The target is a site-specific integrase from Lysinibacillus, or possibly one domain of it. Its binding site is a largely helical surface with adjoining loops, bearing aliphatic, aromatic and polar side chains.

Target sequence: MRTTETYNYNITHFIQYLDEFHEVNEIEDVSTVHVKKYIQHQLNLGKKATYINTVIKSLRSFYTYLVAEEYVTLNIMARTESLCDERYAHYAHPW

Starting minibinder, 94 residues: DPDYYLDILERMFKRQIARLKAAAPPEGQPIIDQAEQEFEEFIEKVREAQEEEEEEDEDDEDEEPRLFTVPRLIIALFRYLRAVRRAIREYAAQ

Computed backbone of the complex, before any changes:
């Protein structure tokens, strides 16, 4: 866990984004809509597809952890393949 | 940098506390004040634990599980705030 600096960075900044932009009070209130908005926010900042893929991977691992520890009942990242579909392939190209 | 994530989480907690102070009735203010003090004590314990790990360089740190991983700290923050909101609501309902 400590050896995964990218993981810690990505989940912390996601949570910070939720706090700053969506006023989420409970971890259970986070939805796929929040994840999609965060991805778009990162793309608007000029982040590339390879970075976005690390974010998605980190969030997938985070939600596996949340479900395993029973902090949430729904794994909102279970359908991440739909989040990584043609829309993100579109943004992976230079223009 | 271990303080980087703690600083972010501490800022998040303080924002949430400010929101609670602005919205809570007068009888809730002491509950929020106590929660703020308890969080500060918790953060100090986390910082002390990180300093002990640094001072124990002779120990094999890669075999010892970390007590305060970043995902654990995030969840602790949310659960602590939930407990505070619940306590305010239950007290006000009396």
């Amino acid at each position: 866990m400590r050896t995964t600096e990218t993981y810690n960075y990505n989940i912390t900044h996601f949570i910070q984004y939720l706090d700053e932009f969506h006023e989420v009070n409970e971890i259970e209130d986070v939805s796929t809509v929040h994840v999609k908005k965060y991805i778009q926010h990162q793309l608007n900042l000029g982040k590339k597809a390879t970075y976005i893929n690390t974010v998605i991977k980190s969030l997938r691992s985070f939600y596996t952890y949340l479900v395993a520890e029973e902090y949430v009942t729904l794994n909102i990242m279970a359908r991440t393949e739909s989040l990584c579909d043609e829309r993100y392939a579109h943004y992976a190209h230079p223009w | 940098d271990p303080d980087y994530y703690l600083d972010i989480l501490e800022r998040m907690f303080k924002r949430q506390i400010a929101r609670l102070k602005a919205a809570a009735p007068p009888e809730g203010q002491p509950i929020i004040d106590q929660a703020e003090q308890e969080f500060e004590e918790f953060i100090e314990k986390v910082r002390e634990a990180q300093e002990e790990e640094e001072e124990e360089d002779e120990d094999d740190e890669d075999e010892e599980p970390r007590l305060f991983t970043v995902p654990r700290l995030i969840i602790a923050l949310f659960r602590y705030l939930r407990a505070v909101r619940r306590a305010i609501r239950e007290y006000a309902a009396q």

All structures and changes in binding described here were predicted by computation, and none was measured.

The binder met the target through helices 1 and 3. Each design added mutations to the template, the best design up to that point, and was compared with it. Mutations always refer to the binder, and the residues they touch belong to the target.

Design 1 was R82K+R85E. In helix 3, R82 had formed salt bridges with target E26 and E28, while R85 had paired with E26 and hydrogen-bonded to the N25 backbone. The change was expected to reduce affinity. K82 reached only E26, and E85 made no stable contact. Removing positive charge beside these glutamates probably hurt.

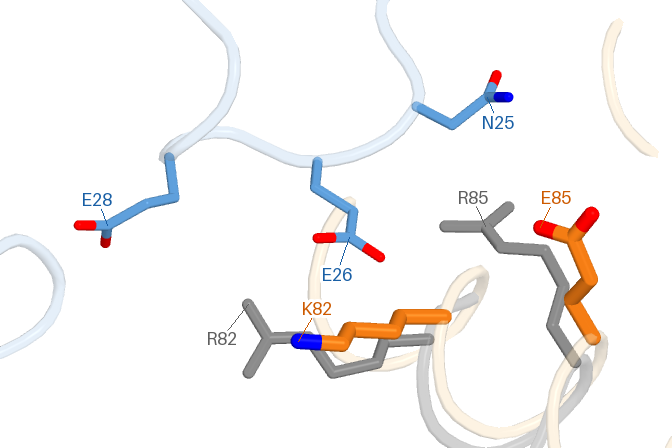
R82K+R85E near target N25, E26 and E28, with old side chains in gray, new ones in orange and target residues in blue. These views use one predicted model apiece and draw its polar contacts as dashes; the discussion ignores those that don't recur across predictions.

Design 2 tried Q16L+P71I. The binder's Q16, in helix 1, had hydrogen-bonded to target D19, and P71, in helix 3, had nestled against Y7, I11, F62 and Y65. A large reduction in affinity was expected. L16 only grazed the target, I71 lost Y7, and nearby binder residues lost I11. Either the missing hydrogen bond or a poorer fit among the aromatic rings could explain it.

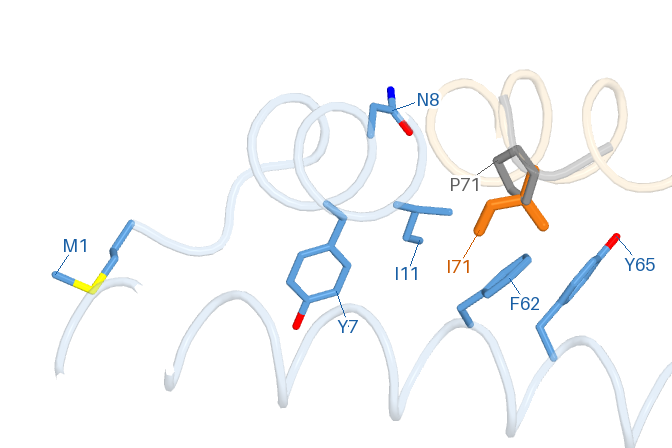
P71I beside target Y7, I11, F62 and Y65.

Design 3, I74L+R85M, changed a helix 3 isoleucine lying against target I11 and I15, along with the arginine paired with E26. Affinity was expected to fall sharply. No reliable bound structure emerged, so contacts could not explain the result. Leucine branches differently from isoleucine and may have fitted badly, though a salt bridge was also removed.

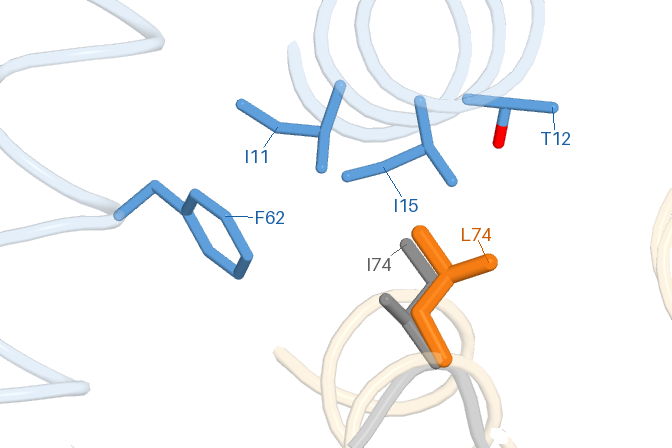
I74L with target I11, T12, I15 and F62.

Design 4 combined I75Y+R79V in helix 3, where I75 had touched target L66 and Y71, and R79 had rested on Y71. Expected affinity barely moved. Y75 traded L66 for I27 and V79 lost contact, suggesting an adaptable edge of the site. Neither mutation was kept.

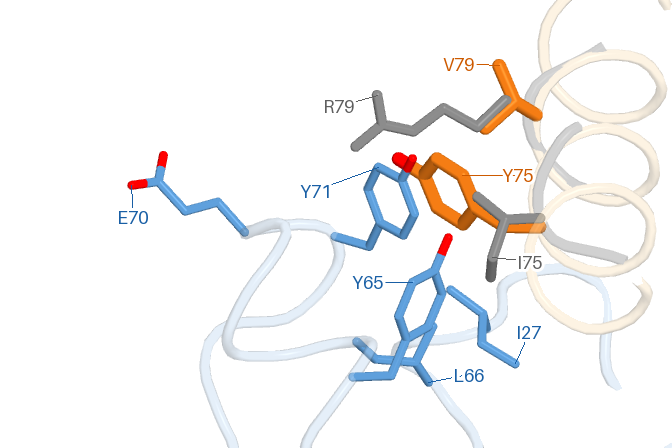
I75Y+R79V near target I27, L66 and Y71.

In design 5, I8V+E44R, the old helix 1 isoleucine had leaned on target T12 and Q16, while E44 in helix 2 had no lasting contact. The pair was expected to leave affinity about the same. V8 retained both partners and R44 found none, so the missing methyl group seemed to matter little here.

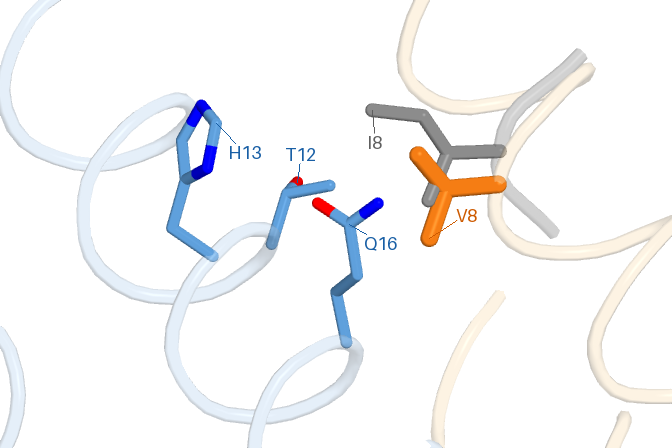
I8V beside target T12, H13 and Q16.

Design 6 was R19A+I74S. R19, in helix 1, had formed a salt bridge with target D19 and touched E23, while I74 had covered I11 and I15. This was expected to reduce affinity greatly, and the binder could not be placed with confidence. Small, polar serine would cover those isoleucines poorly, although R19A may have contributed.

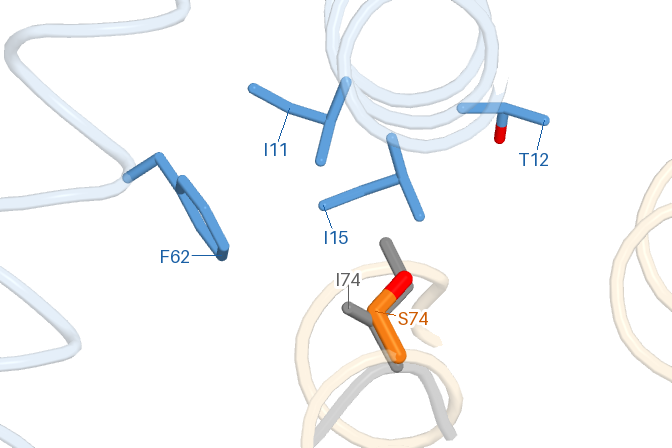
I74S with target I11, T12, I15 and F62.

Design 7, I74T+R79I, altered the same isoleucine and the arginine on target Y71. Expected affinity dropped steeply, again without a dependable structure. Since valine at 79 had been tolerated, suspicion fell on threonine, which keeps isoleucine's branching but is shorter and polar.

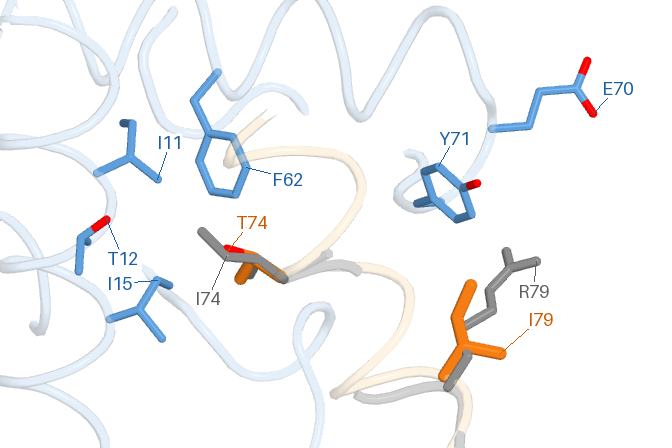
I74T+R79I near target I11, I15, F62 and Y71.

Design 8 introduced R19E+V70L. R19 had engaged target D19 and E23, and V70, in helix 3, had touched N8 and I11. Little change in affinity was expected. E19 lost contact, L70 kept both partners, and binder I74 and F78 gained packing that may have compensated. The template stayed, but R19 appeared dispensable in this setting, pointing toward I74S as the problem in design 6.

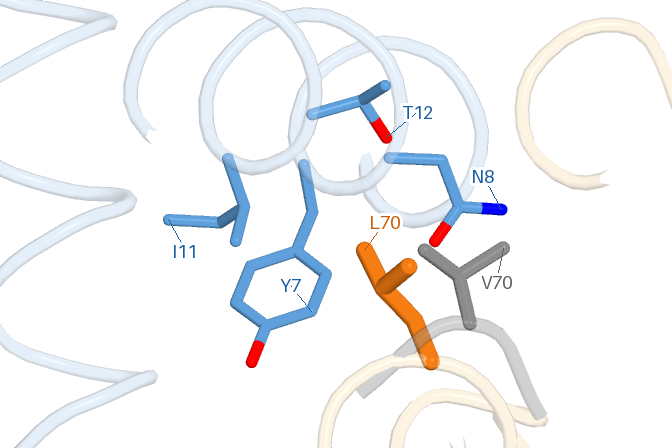
V70L beside target Y7, N8, I11 and T12.

Design 9 made P2N+M12V in helix 1. P2 had no steady partner, whereas M12 had lain across target I15 and D19. Together they were expected to enhance affinity, and this became the template. N2 stayed free and V12 touched D19, while binder L9 gained target T12 and I74 gained F62. The smaller side chain may have let its neighbors settle closer, though neither mutation was tested alone.

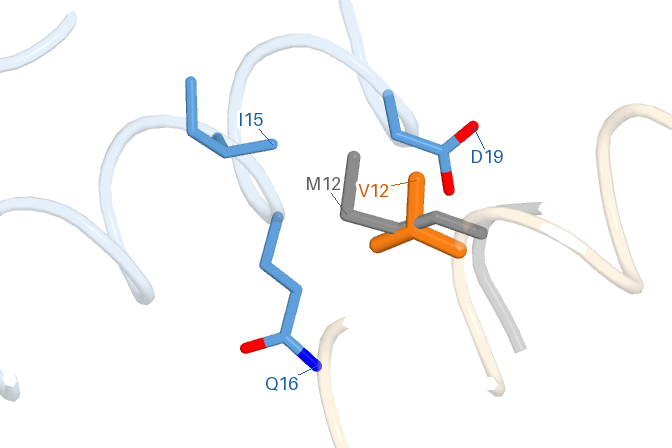
M12V near target I15, Q16 and D19.

Design 10 added Y5D+I75M. Y5, in helix 1, had touched target N8, Y9 and T12 and hydrogen-bonded to the E5 backbone, while I75 had contacted L66 and Y71. Enhanced affinity was expected, and both mutations were carried forward. D5 kept only N8 and T12, but M75 added I27 to its partners, and binder Q16 gained a hydrogen bond to the target's V24 backbone. Flexible methionine plausibly spanned the hydrophobic patch better, though the credit could not be divided.

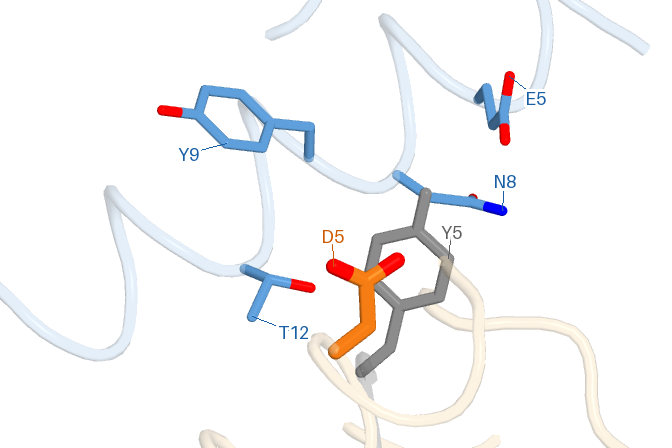
Y5D with target E5, N8, Y9 and T12.

Design 11, L9E+P71V, replaced a helix 1 leucine on target T12 and I15 and the proline among Y7, F62 and Y65. It was expected to reduce affinity severely and gave no trustworthy structure. Burying a charge against I15 would be costly. This was also another setback involving P71, whose compact ring may suit that aromatic niche.

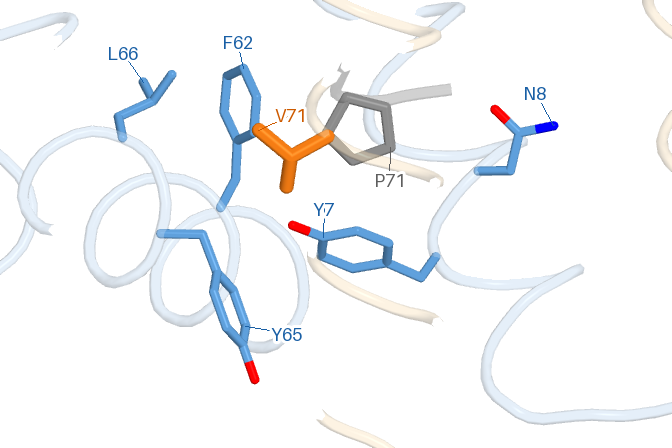
P71V beside target Y7, F62, Y65 and L66.

Design 12 was I8V+R72H. I8 had still touched target T12 and Q16, and R72, in helix 3, had only brushed Y65. Affinity was expected to decline. V8 kept its partners and H72 skimmed Y65 and Y71, so the contacts offered no explanation. The earlier tolerance of I8V, on a different template, tentatively implicated R72H.

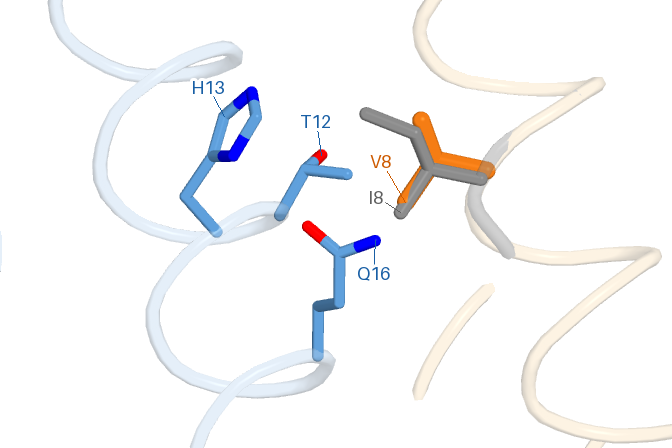
I8V near target T12, H13 and Q16.

In design 13, R19N+F78H, the arginine had contacted target D19, E23 and N25, and the helix 3 phenylalanine had sat against N25 and I27. The expected result was a large reduction in affinity. N19 lost contact, H78 scarcely reached the surface, and binder Q16 and R85 lost hydrogen bonds to the target backbone. With R19 replaceable earlier, the smaller, more polar ring was the likelier cause.

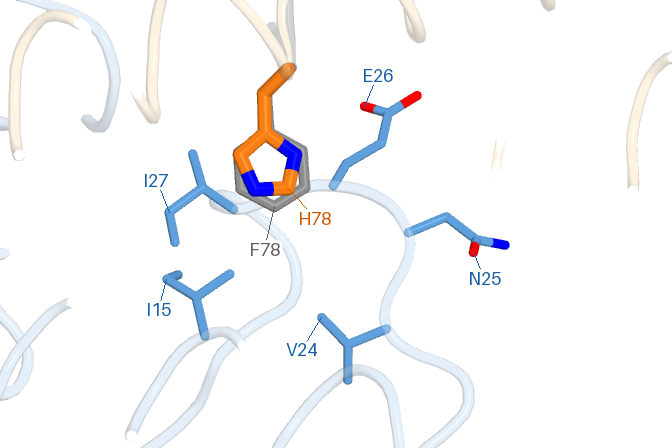
F78H with target I15, N25 and I27.

Design 14 carried Q16K+F78Y. Binder Q16 had hydrogen-bonded to the target's V24 backbone, and F78 had touched N25 and I27. The combination was expected to enhance affinity and became the template. K16 kept that bond, adding another to N25 and a salt bridge with D19, while Y78 also reached I15. Both looked helpful, with lysine complementing an acidic spot and tyrosine preserving a large aromatic face.

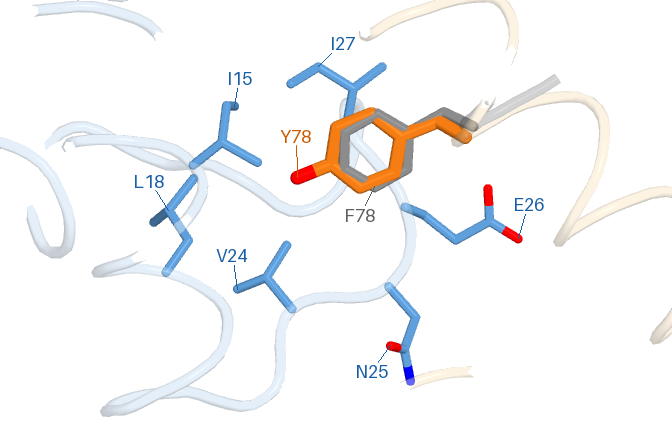
F78Y among target I15, L18, V24, N25 and I27.

Design 15, E63Q+F68I, changed binder loop residues that had no steady hold on the target. No real shift in affinity was expected. The replacements made no lasting contact either, and were not kept.

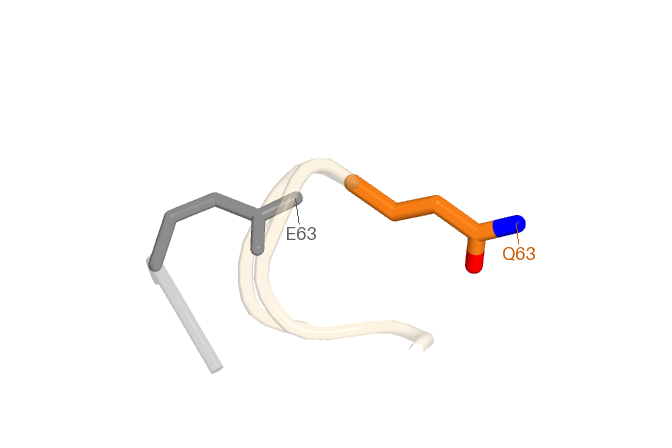
E63Q, with the old binder laid onto the new pose and no target residue close enough to draw.

Design 16 paired Y4E+E63Q. Y4, in helix 1, had rested on target Y9 and H13, unlike the unengaged E63. Expected affinity was essentially unchanged. E4 lost those contacts, suggesting that this peripheral packing contributed little.

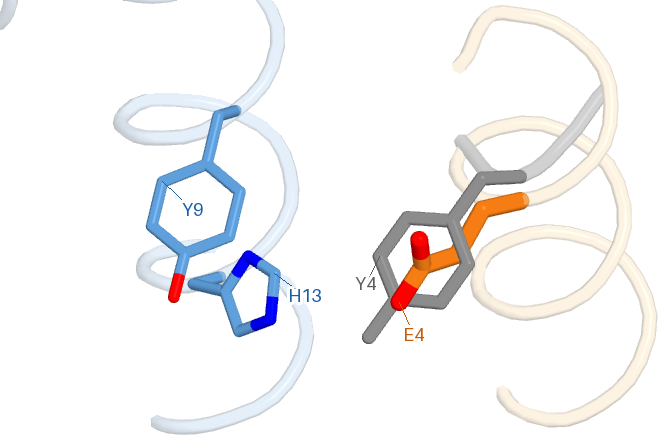
Y4E beside target Y9 and H13.

Design 17 tried R15K+R72F. R15, in helix 1, had formed a salt bridge with target D19, and R72 had grazed Y65. The pair was expected to reduce affinity greatly, and the binding mode became uncertain. Lysine may not have reproduced arginine's reach, but replacing R72 had accompanied a loss before, so the cause remained open.

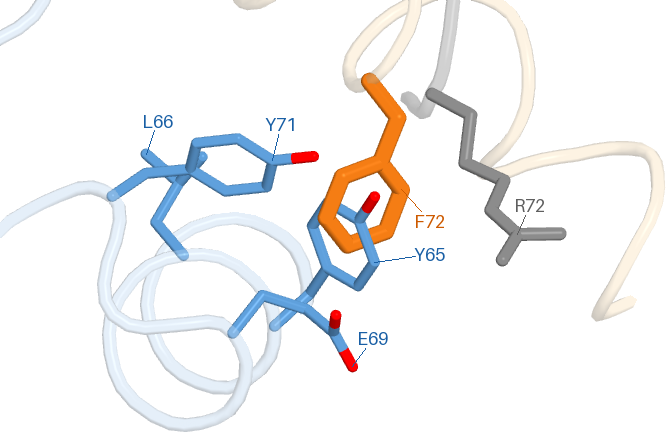
R72F near target Y65, L66, E69 and Y71, with the variant laid onto the earlier design's pose.

Design 18, E41D+L67F, altered a helix 2 residue and a loop residue, both without stable target contacts. Affinity was expected to hold steady. The new side chains also stayed unengaged, which probably explains the lack of effect.

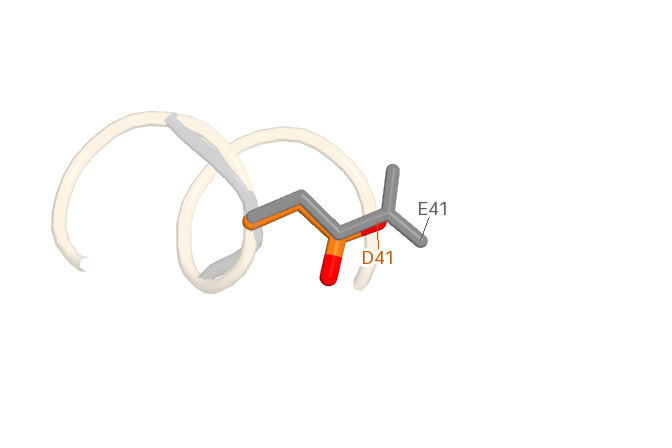
E41D, with no target residue close enough to draw.

Design 19 was R19K+I74F. R19 had contacted target D19 and E23, and I74 had lain on I15. Reduced affinity was expected. K19 shifted its salt bridge to E23, and F74 touched T12 and I15, both of which binder L9 lost. The bulky ring may have crowded out that leucine.

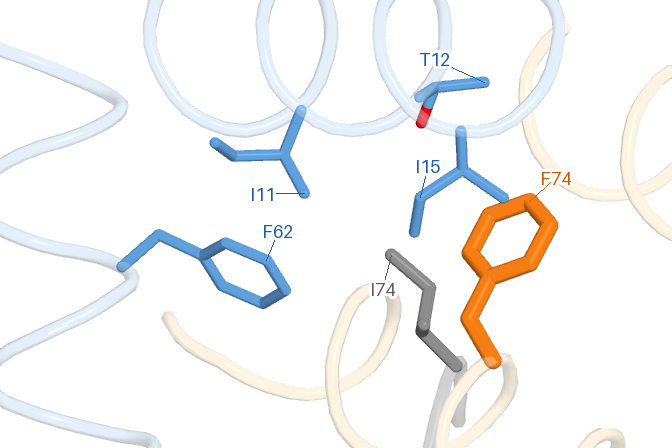
I74F with target I11, T12, I15 and F62.

The best overall was design 14, carrying P2N+Y5D+M12V+Q16K+I75M+F78Y. Its interface was confidently predicted, and it was expected to enhance affinity greatly over the start.

Final sequence: DNDYDLDILERVFKRKIARLKAAAPPEGQPIIDQAEQEFEEFIEKVREAQEEEEEEDEDDEDEEPRLFTVPRLIMALYRYLRAVRRAIREYAAQ

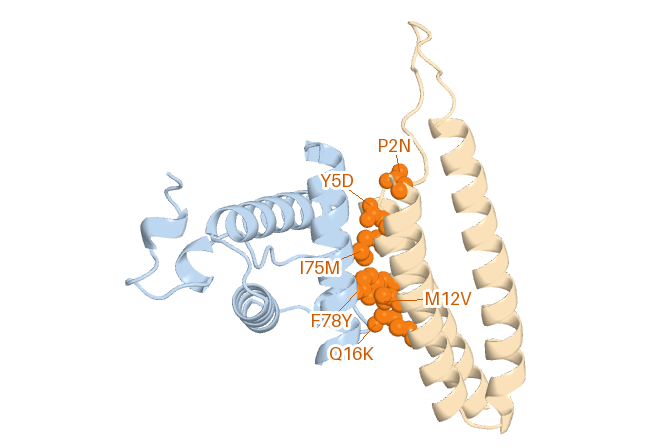
The final complex, with the target in pale blue, the binder in pale orange and side chains that differ from the start as orange spheres.

The predictions favored a closely fitted hydrophobic center, though paired mutations leave each assignment an inference. On the binder, that meant proline at 71 among the target's aromatic rings, isoleucine at 74 and leucine at 9 against target I15, and a large aromatic at 78, as in the final tyrosine. Methionine at 75, across target I27, L66 and Y71, and a compact valine at 12 both came with gains. Around this center, the predictions favored positive charge: binder R15 and K16 toward target D19, and binder R82 and R85 toward the acidic patch of E26 and E28.

Binder positions 4, 19 and 79 and the tested sites at 41, 44, 63, 67 and 68 appeared more forgiving. The predictions argued against replacing P71 or I74, even with similar side chains, and against placing glutamate at 9 or histidine at 78. They also disfavored stripping positive charge from beside target E26, and suggested keeping binder R72 despite its slight contact.